# Side-chain swaps in a minibinder for a Dyadobacter lipocalin-like protein

The surface under study belongs to a lipocalin-like domain-containing protein from Dyadobacter. It is a patch of β-strands and adjoining loops, rich in threonine, with exposed aliphatic side chains and a glutamate. An 88-residue minibinder covers it with its first and third helices. All structures and effects on binding described here are computed, and none has been tested by experiment.

Target sequence: MRKLFVLCLIVLFTSCKDKDNSSTPEPDYAPEFAGTYSTTTVAGIETTVQDWVVTNTDKNILAIDYTKSIKITTSGTTLTAVQIRKLKDVKVTSADSFTINEVVDVEQTTQGALTQKLEGTAAKITNASGTPQINVTIKFTNSGGGAPTEEYLEFKKK

Starting binder: MSVRELRQLIFSVYRLAKRYNNDPENRSLRRQLRKQMRRLVSAVRDDDDDDDDEDEDEEERRVRRFARELIRELKKLFGNRLPDIDVN

At the start, the binder's first helix sets Ile10 against target Leu79, and Phe11 against target Ile72, Leu79, Thr80, Ala81 and Thr110. Binder Gln8 also meets target Thr110, while binder Tyr14 and Lys18 engage target Glu46. From the third helix, binder Phe66 lies along the target from Ile72 to Leu79. Each candidate carries one or more swaps in the binder, made on the best design so far.

## Glu59Tyr/Glu69Asp

Against the target, the Glu59Tyr/Glu69Asp variant is predicted to perform far better than the starting design. Binder Glu69 rests against target Thr74, whereas the shorter Asp69 hydrogen-bonds to target Ser75. Binder Tyr59 grazes target Leu79, where Glu59 has no lasting contact, and binder Phe66 loses target Thr78. The new hydrogen bond may help, but neither swap is tested alone. Both are carried forward.

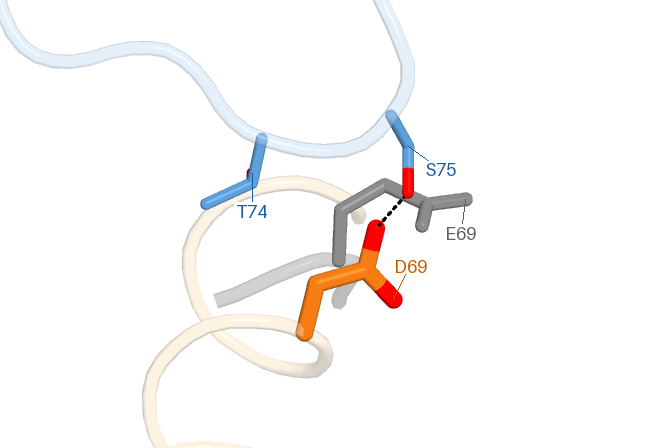
Glu69Asp beside target Thr74 and Ser75, with the old side chain gray, the new one orange and target residues blue. Each close-up shows one of several predicted models, with close polar atoms joined by dashes; the text counts only contacts that most of the models share.

## Arg7Phe/Phe66His/Asp69Ser

The predicted result for Arg7Phe/Phe66His/Asp69Ser is a large setback, with no reliable placement on the target. In the best design so far, binder Arg7 hydrogen-bonds to the backbone of target Thr80, Phe66 covers target Ile72, Thr73, Thr74, Thr77 and Leu79, and Asp69 bonds to target Ser75. A polar histidine may suit that largely nonpolar patch poorly, though any of these swaps could be responsible.

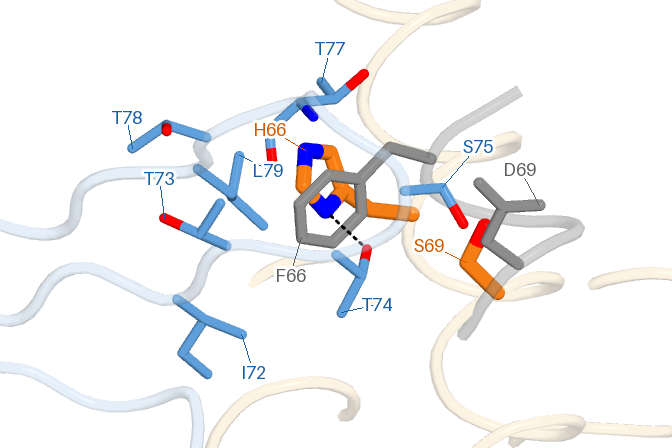
Phe66His and Asp69Ser near target Ile72, Thr74, Ser75, Thr77 and Leu79.

## Ile10Thr

With Ile10Thr, the binder is expected to bind far less readily, and its position becomes uncertain. Binder Ile10 normally sits against target Leu79. Threonine keeps the branched shape but is smaller and carries a hydroxyl, which a leucine cannot hydrogen-bond with. Because the swap comes alone, it suggests that this small hydrophobic contact matters, perhaps also to the binder's own packing.

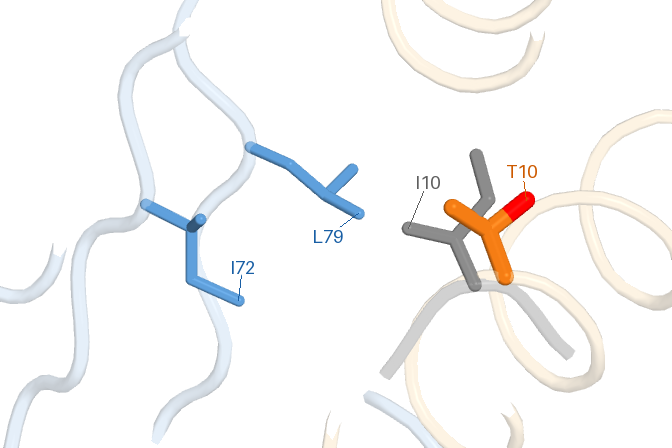
Ile10Thr next to target Ile72 and Leu79.

## Phe66Trp/Asp69Asn

Against the target, the Phe66Trp/Asp69Asn form performs far worse in prediction than the best design so far, and no convincing complex emerges. Tryptophan may be too bulky for the space that binder Phe66 fills beside target Ile72 and Leu79. Asparagine could in principle still bond to target Ser75, but it lacks the charge of binder Asp69. The two effects cannot be separated.

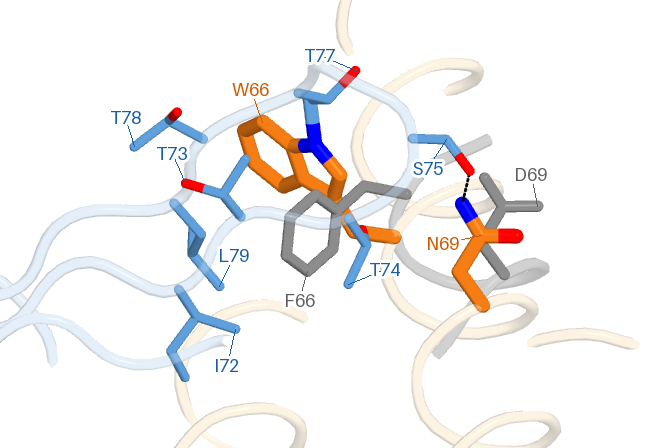
Phe66Trp and Asp69Asn with the target stretch from Ile72 to Leu79.

## Gln8Ser/Phe66Asn

The Gln8Ser/Phe66Asn variant is predicted to fare far worse than the best design so far, without a dependable docked arrangement. Serine shortens the side chain that meets target Thr110, and asparagine replaces a broad ring with a small amide. All three replacements of binder Phe66 accompany large losses, which suggests that phenylalanine fits particularly well, although each comes with other swaps.

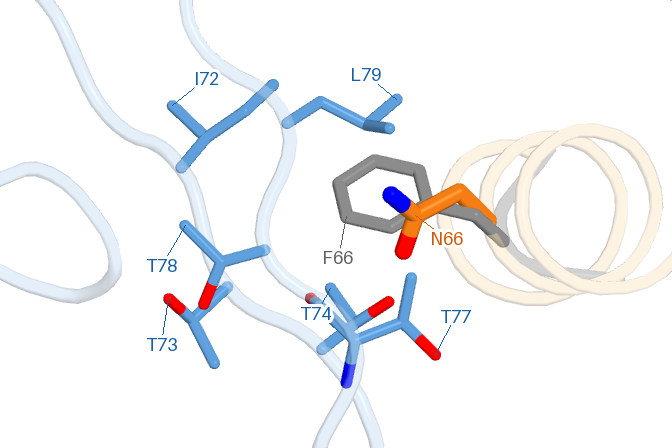
Phe66Asn near target Ile72, Thr74, Thr77 and Leu79, with the variant overlaid on the earlier design's pose.

## Arg7Gln/Ile10Leu

In the models, Arg7Gln/Ile10Leu amounts to a severe setback, leaving the binding geometry unresolved. Glutamine may not reproduce the hydrogen bond from binder Arg7 to the backbone of target Thr80. Leucine is as nonpolar as binder Ile10 but branches differently against target Leu79. Shape may therefore matter at binder position 10, though the accompanying swap leaves this open.

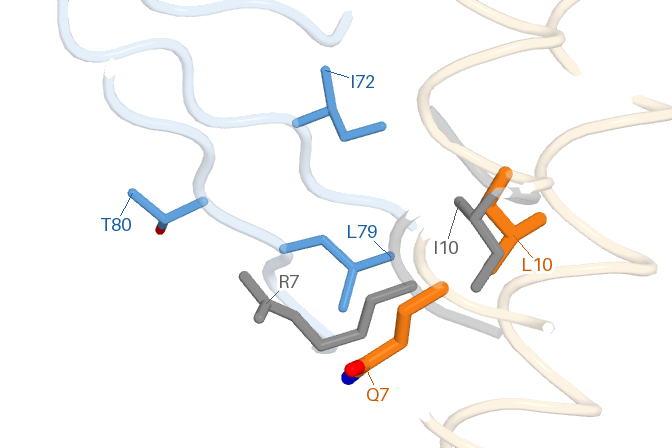
Arg7Gln and Ile10Leu facing target Ile72, Leu79 and Thr80.

## Phe11Lys

Carrying Phe11Lys, the binder is predicted to engage the target far less readily and finds no well-defined position. Binder Phe11 lies at the heart of the interface, spanning target Ile72, Leu79, Thr80, Ala81 and Thr110. Lysine removes the flat ring and brings a charge to residues that cannot neutralize it, which probably explains the loss.

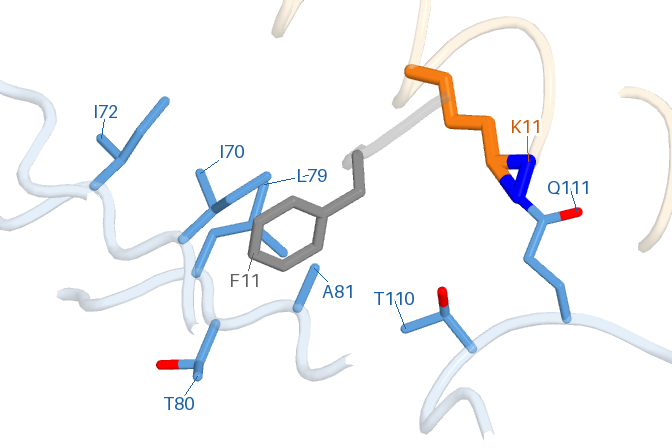
Phe11Lys among target Ile72, Leu79, Thr80, Ala81 and Thr110.

## Arg4Glu/Glu73Leu

Against the target, the Arg4Glu/Glu73Leu form is computed to perform far worse than the best design so far, and cannot be placed with confidence. Neither binder Arg4 nor binder Glu73 holds a persistent contact with the target beforehand, so the contacts do not explain this result.

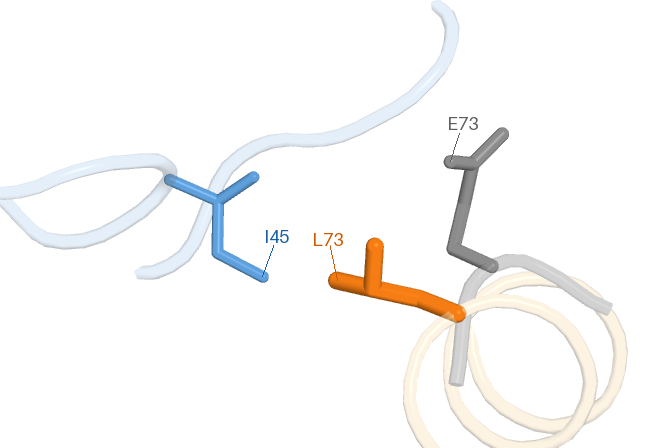
Glu73Leu near target Ile45.

## Arg7Tyr/Gln8Ala

The Arg7Tyr/Gln8Ala variant is predicted to perform worse than the best design so far. Binder Tyr7 keeps a hydrogen bond to the backbone of target Thr80 and adds contact with target Leu79 and Thr110. Binder Ala8 still meets target Thr110 and also touches Gln111, while binder Asp69 gains target Thr74. These additions do not account for the decline, and they show that a more extensive interface need not be favored.

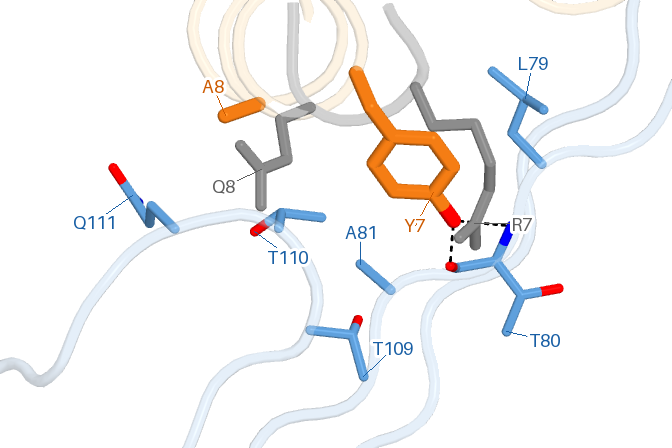
Arg7Tyr and Gln8Ala beside target Leu79, Thr80, Thr110 and Gln111.

## Arg15Phe

The predicted verdict on Arg15Phe is an improvement. Binder Arg15 only brushes target Ile70, whereas Phe15 settles against both Ile70 and Gln111. Binder Arg65 also gains contact with target Ser75. One helical turn from binder Phe11, the new ring plausibly extends the hydrophobic core over an isoleucine that a charged side chain covers poorly. The swap is carried forward.

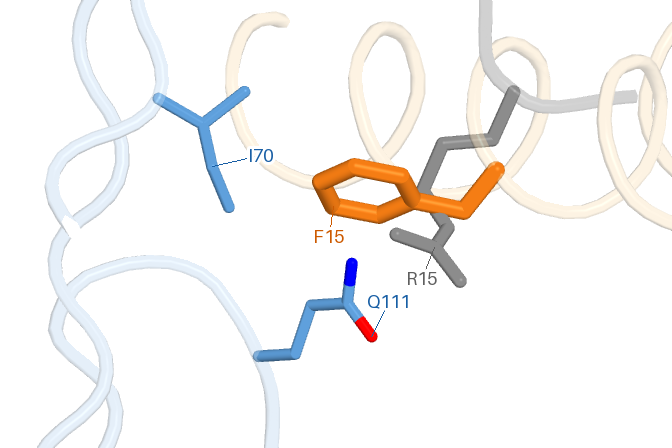
Arg15Phe with target Ile70 and Gln111.

## Phe15Val/Arg62Glu

With Phe15Val/Arg62Glu, the binder is expected to bind far less readily. Binder Val15 loses the contacts with target Ile70 and Gln111, presumably because it is too short. Binder Glu62 merely skims target Thr77, against which Arg62 rests. Binder Lys18 adds packing with target Glu46, but this does not compensate. The result fits a need for reach at binder position 15, though the charge reversal may contribute.

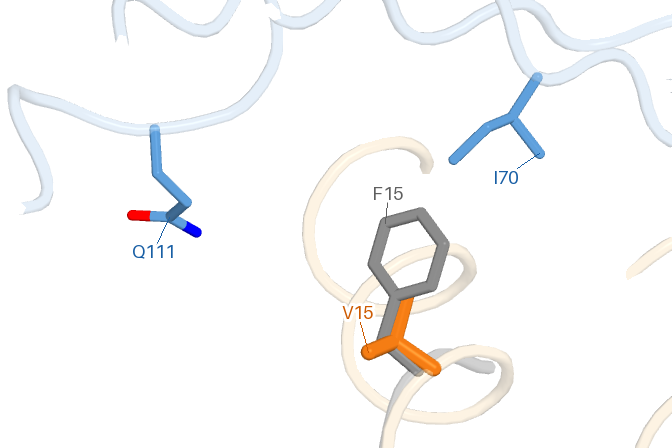
Phe15Val opposite target Ile70 and Gln111.

## Gln8Lys/Ser12Lys/Glu25Ser

Against the target, the Gln8Lys/Ser12Lys/Glu25Ser form is predicted to outperform the best design so far. Binder Lys8 retains contact with target Thr110 and adds a hydrogen bond from its backbone to target Gln111. Binder Lys12, like the serine it replaces, only grazes Gln111, and binder position 25 has no stable contact either way.

Elsewhere, binder Phe15 gains target Ala81, binder Asp23 bonds to the backbone of target Ala147, and binder Tyr14 loses target Ile45. These scattered changes suggest a small reseating of the binder that cannot be assigned to one swap. All three are carried forward.

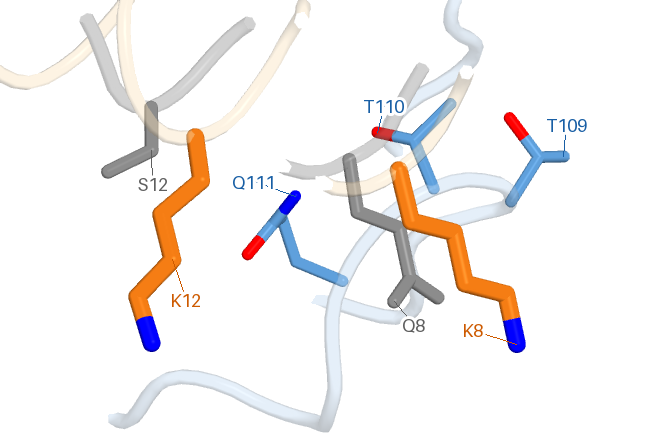
Gln8Lys and Ser12Lys beside target Thr109, Thr110 and Gln111.

## Phe15Trp/Lys18Asn

The Phe15Trp/Lys18Asn variant is modeled as performing far worse than the best design so far. Binder Trp15 keeps target Ile70 but loses Ala81. Binder Asn18, short and neutral, gives up the salt bridge to target Glu46 and scarcely reaches it. Binder Asp23 lets go of target Ala147, although Tyr14 regains target Ile45. The broken charge pair, the oversized ring or both could be responsible.

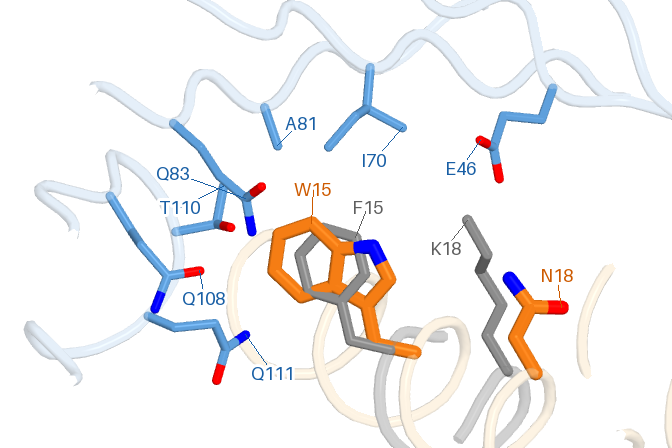
Phe15Trp and Lys18Asn near target Glu46, Ile70, Ala81 and Gln111.

## Arg7Ile/Glu73Leu

The computed outcome for Arg7Ile/Glu73Leu is an improvement. Binder Arg7 by now has only glancing contact with target Leu79 and Thr80, and Ile7 instead nestles against Leu79. Binder Leu73 reaches target Ile45, where Glu73 has no lasting partner. Both swaps pair aliphatic side chains across the interface, a plausible source of the gain, and both are carried forward. Glu73Leu also appears in the earlier loss with Arg4Glu, so its effect cannot be judged apart from its partner swap and background.

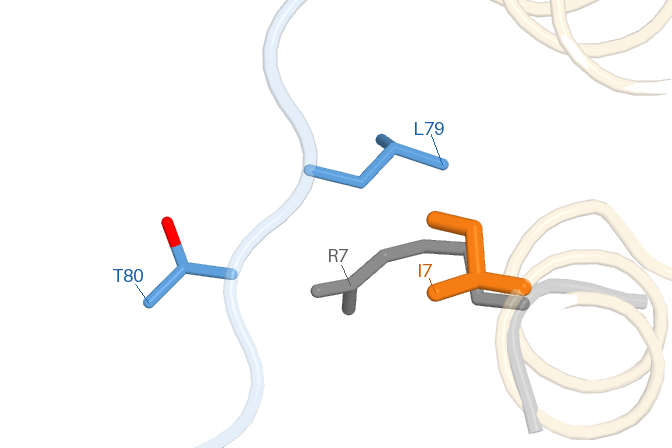
Arg7Ile beside target Leu79 and Thr80.

## Phe11Leu/Tyr14Lys/Asp23Gln

With Phe11Leu/Tyr14Lys/Asp23Gln, the binder is predicted to bind far less readily, and no trustworthy arrangement is found. Leucine shrinks the central side chain at binder position 11. Lysine removes the ring of binder Tyr14, which lies against target Ile72 and hydrogen-bonds to Glu46. Glutamine alters the binder loop residue that holds target Ala147. Losing two aromatic rings is a likely cause, but the individual costs are unknown.

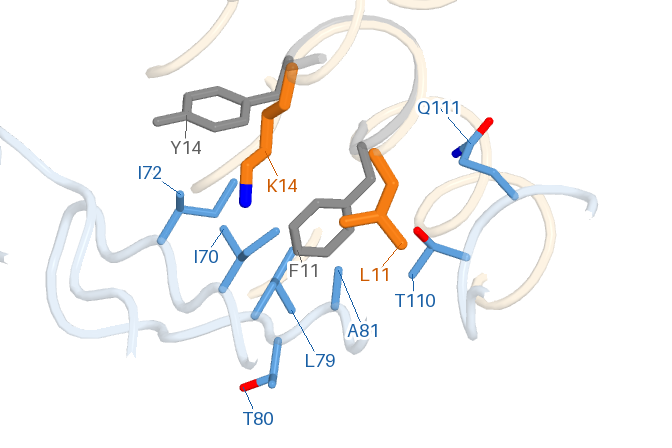
Tyr14Lys and Phe11Leu near target Ile72, Leu79, Ala81 and Thr110, with the variant overlaid on the earlier design's pose.

## Asn22Arg

Against the target, the Asn22Arg form is predicted to perform on a par with the best design so far. Binder Asn22 hydrogen-bonds to the backbone of target Pro148, whereas Arg22 leans on target Thr149. Binder Asp23 loses target Ala147, and binder Leu73 loses target Ile45. These peripheral contacts appear to be exchangeable at little cost. The swap is not kept.

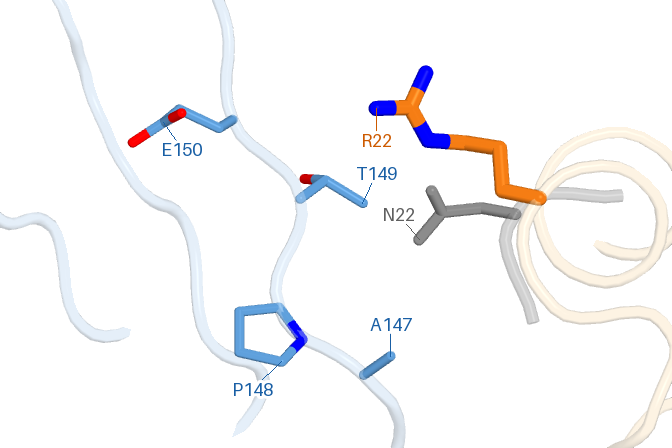
Asn22Arg alongside target Ala147, Pro148, Thr149 and Glu150.

## Asn22Arg/Asn26Ser

The Asn22Arg/Asn26Ser variant is expected to perform about as well as the best design so far. Binder Arg22 again trades target Pro148 for Thr149, and binder Asp23 again releases target Ala147. Binder Ser26 loses the faint contact of Asn26 with target Gly146, while binder Arg65 gains target Ser75. This edge again seems tolerant, and neither swap is kept.

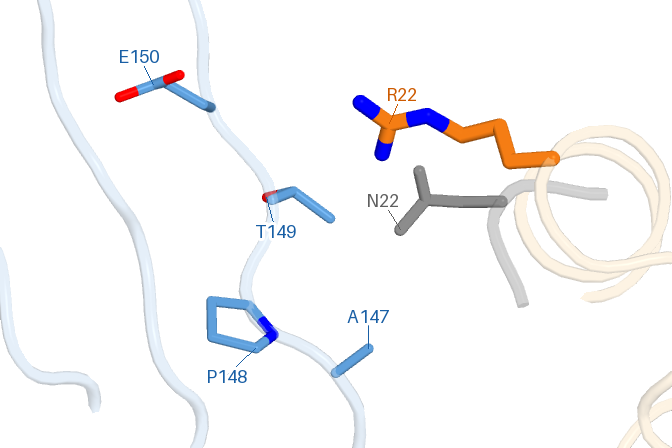
Asn22Arg, in the variant that also carries Asn26Ser, near target Ala147 to Glu150.

## Asp47Gly

In prediction, Asp47Gly is a neutral change. Binder position 47 lies in a loop and makes no sustained contact with the target as either residue, which is consistent with the outcome. Binder Arg65 gains contact with target Ser75 without evident benefit. The swap is not kept.

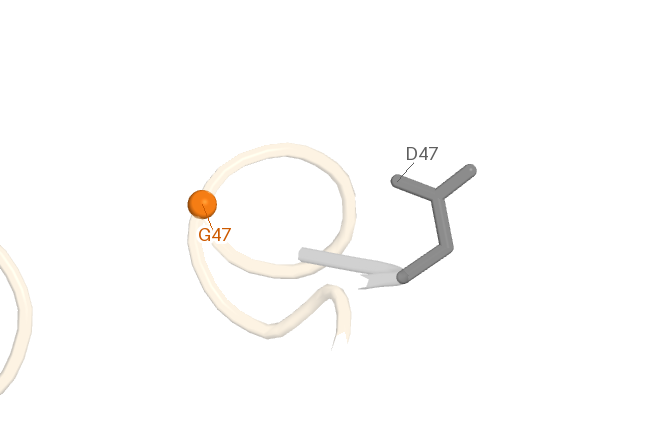
Asp47Gly, with the old binder overlaid on the new pose and no target residue close enough to draw.

## The resulting design and the target's preferences

The best design overall is the Arg7Ile/Glu73Leu candidate, which combines Arg7Ile/Gln8Lys/Ser12Lys/Arg15Phe/Glu25Ser/Glu59Tyr/Glu69Asp/Glu73Leu. It is predicted to perform far better than the starting design, with a confidently modeled interface.

Final binder: MSVRELIKLIFKVYFLAKRYNNDPSNRSLRRQLRKQMRRLVSAVRDDDDDDDDEDEDEYERRVRRFARDLIRLLKKLFGNRLPDIDVN

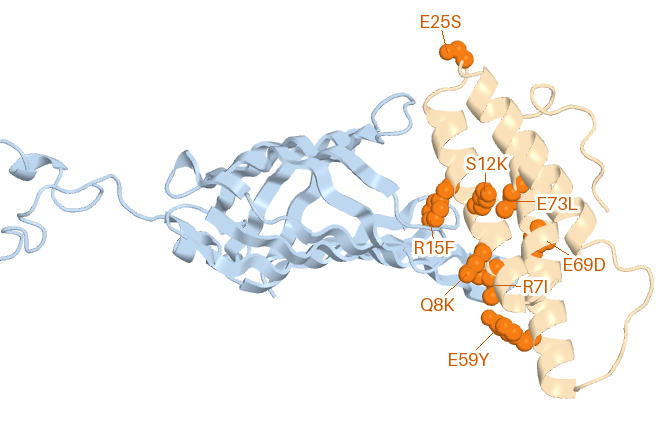
The whole final complex, with the target pale blue, the binder pale orange and side chains that differ from the start as orange spheres.

The predictions favor a hydrophobic core over target Ile70, Ile72, Leu79 and Ala81, supplied by isoleucine at binder position 10 and phenylalanine at 11, 15 and 66. Single swaps support positions 10, 11 and 15, while the evidence for 66 comes from combinations. Binder Ile7 and Leu73, favored as a pair, extend this cover over target Leu79 and Ile45.

Around the core, the favored design sets binder Tyr14 and a positive Lys18 against target Glu46, Asp69 against target Ser75, and Lys8 and Lys12 beside target Thr110 and Gln111, though none is tested alone. Binder positions 22, 26 and 47 tolerate the swaps tried. The predictions argue against polar or charged residues in the core and, less conclusively, against enlarging or shrinking its phenylalanines or removing the salt bridge to target Glu46.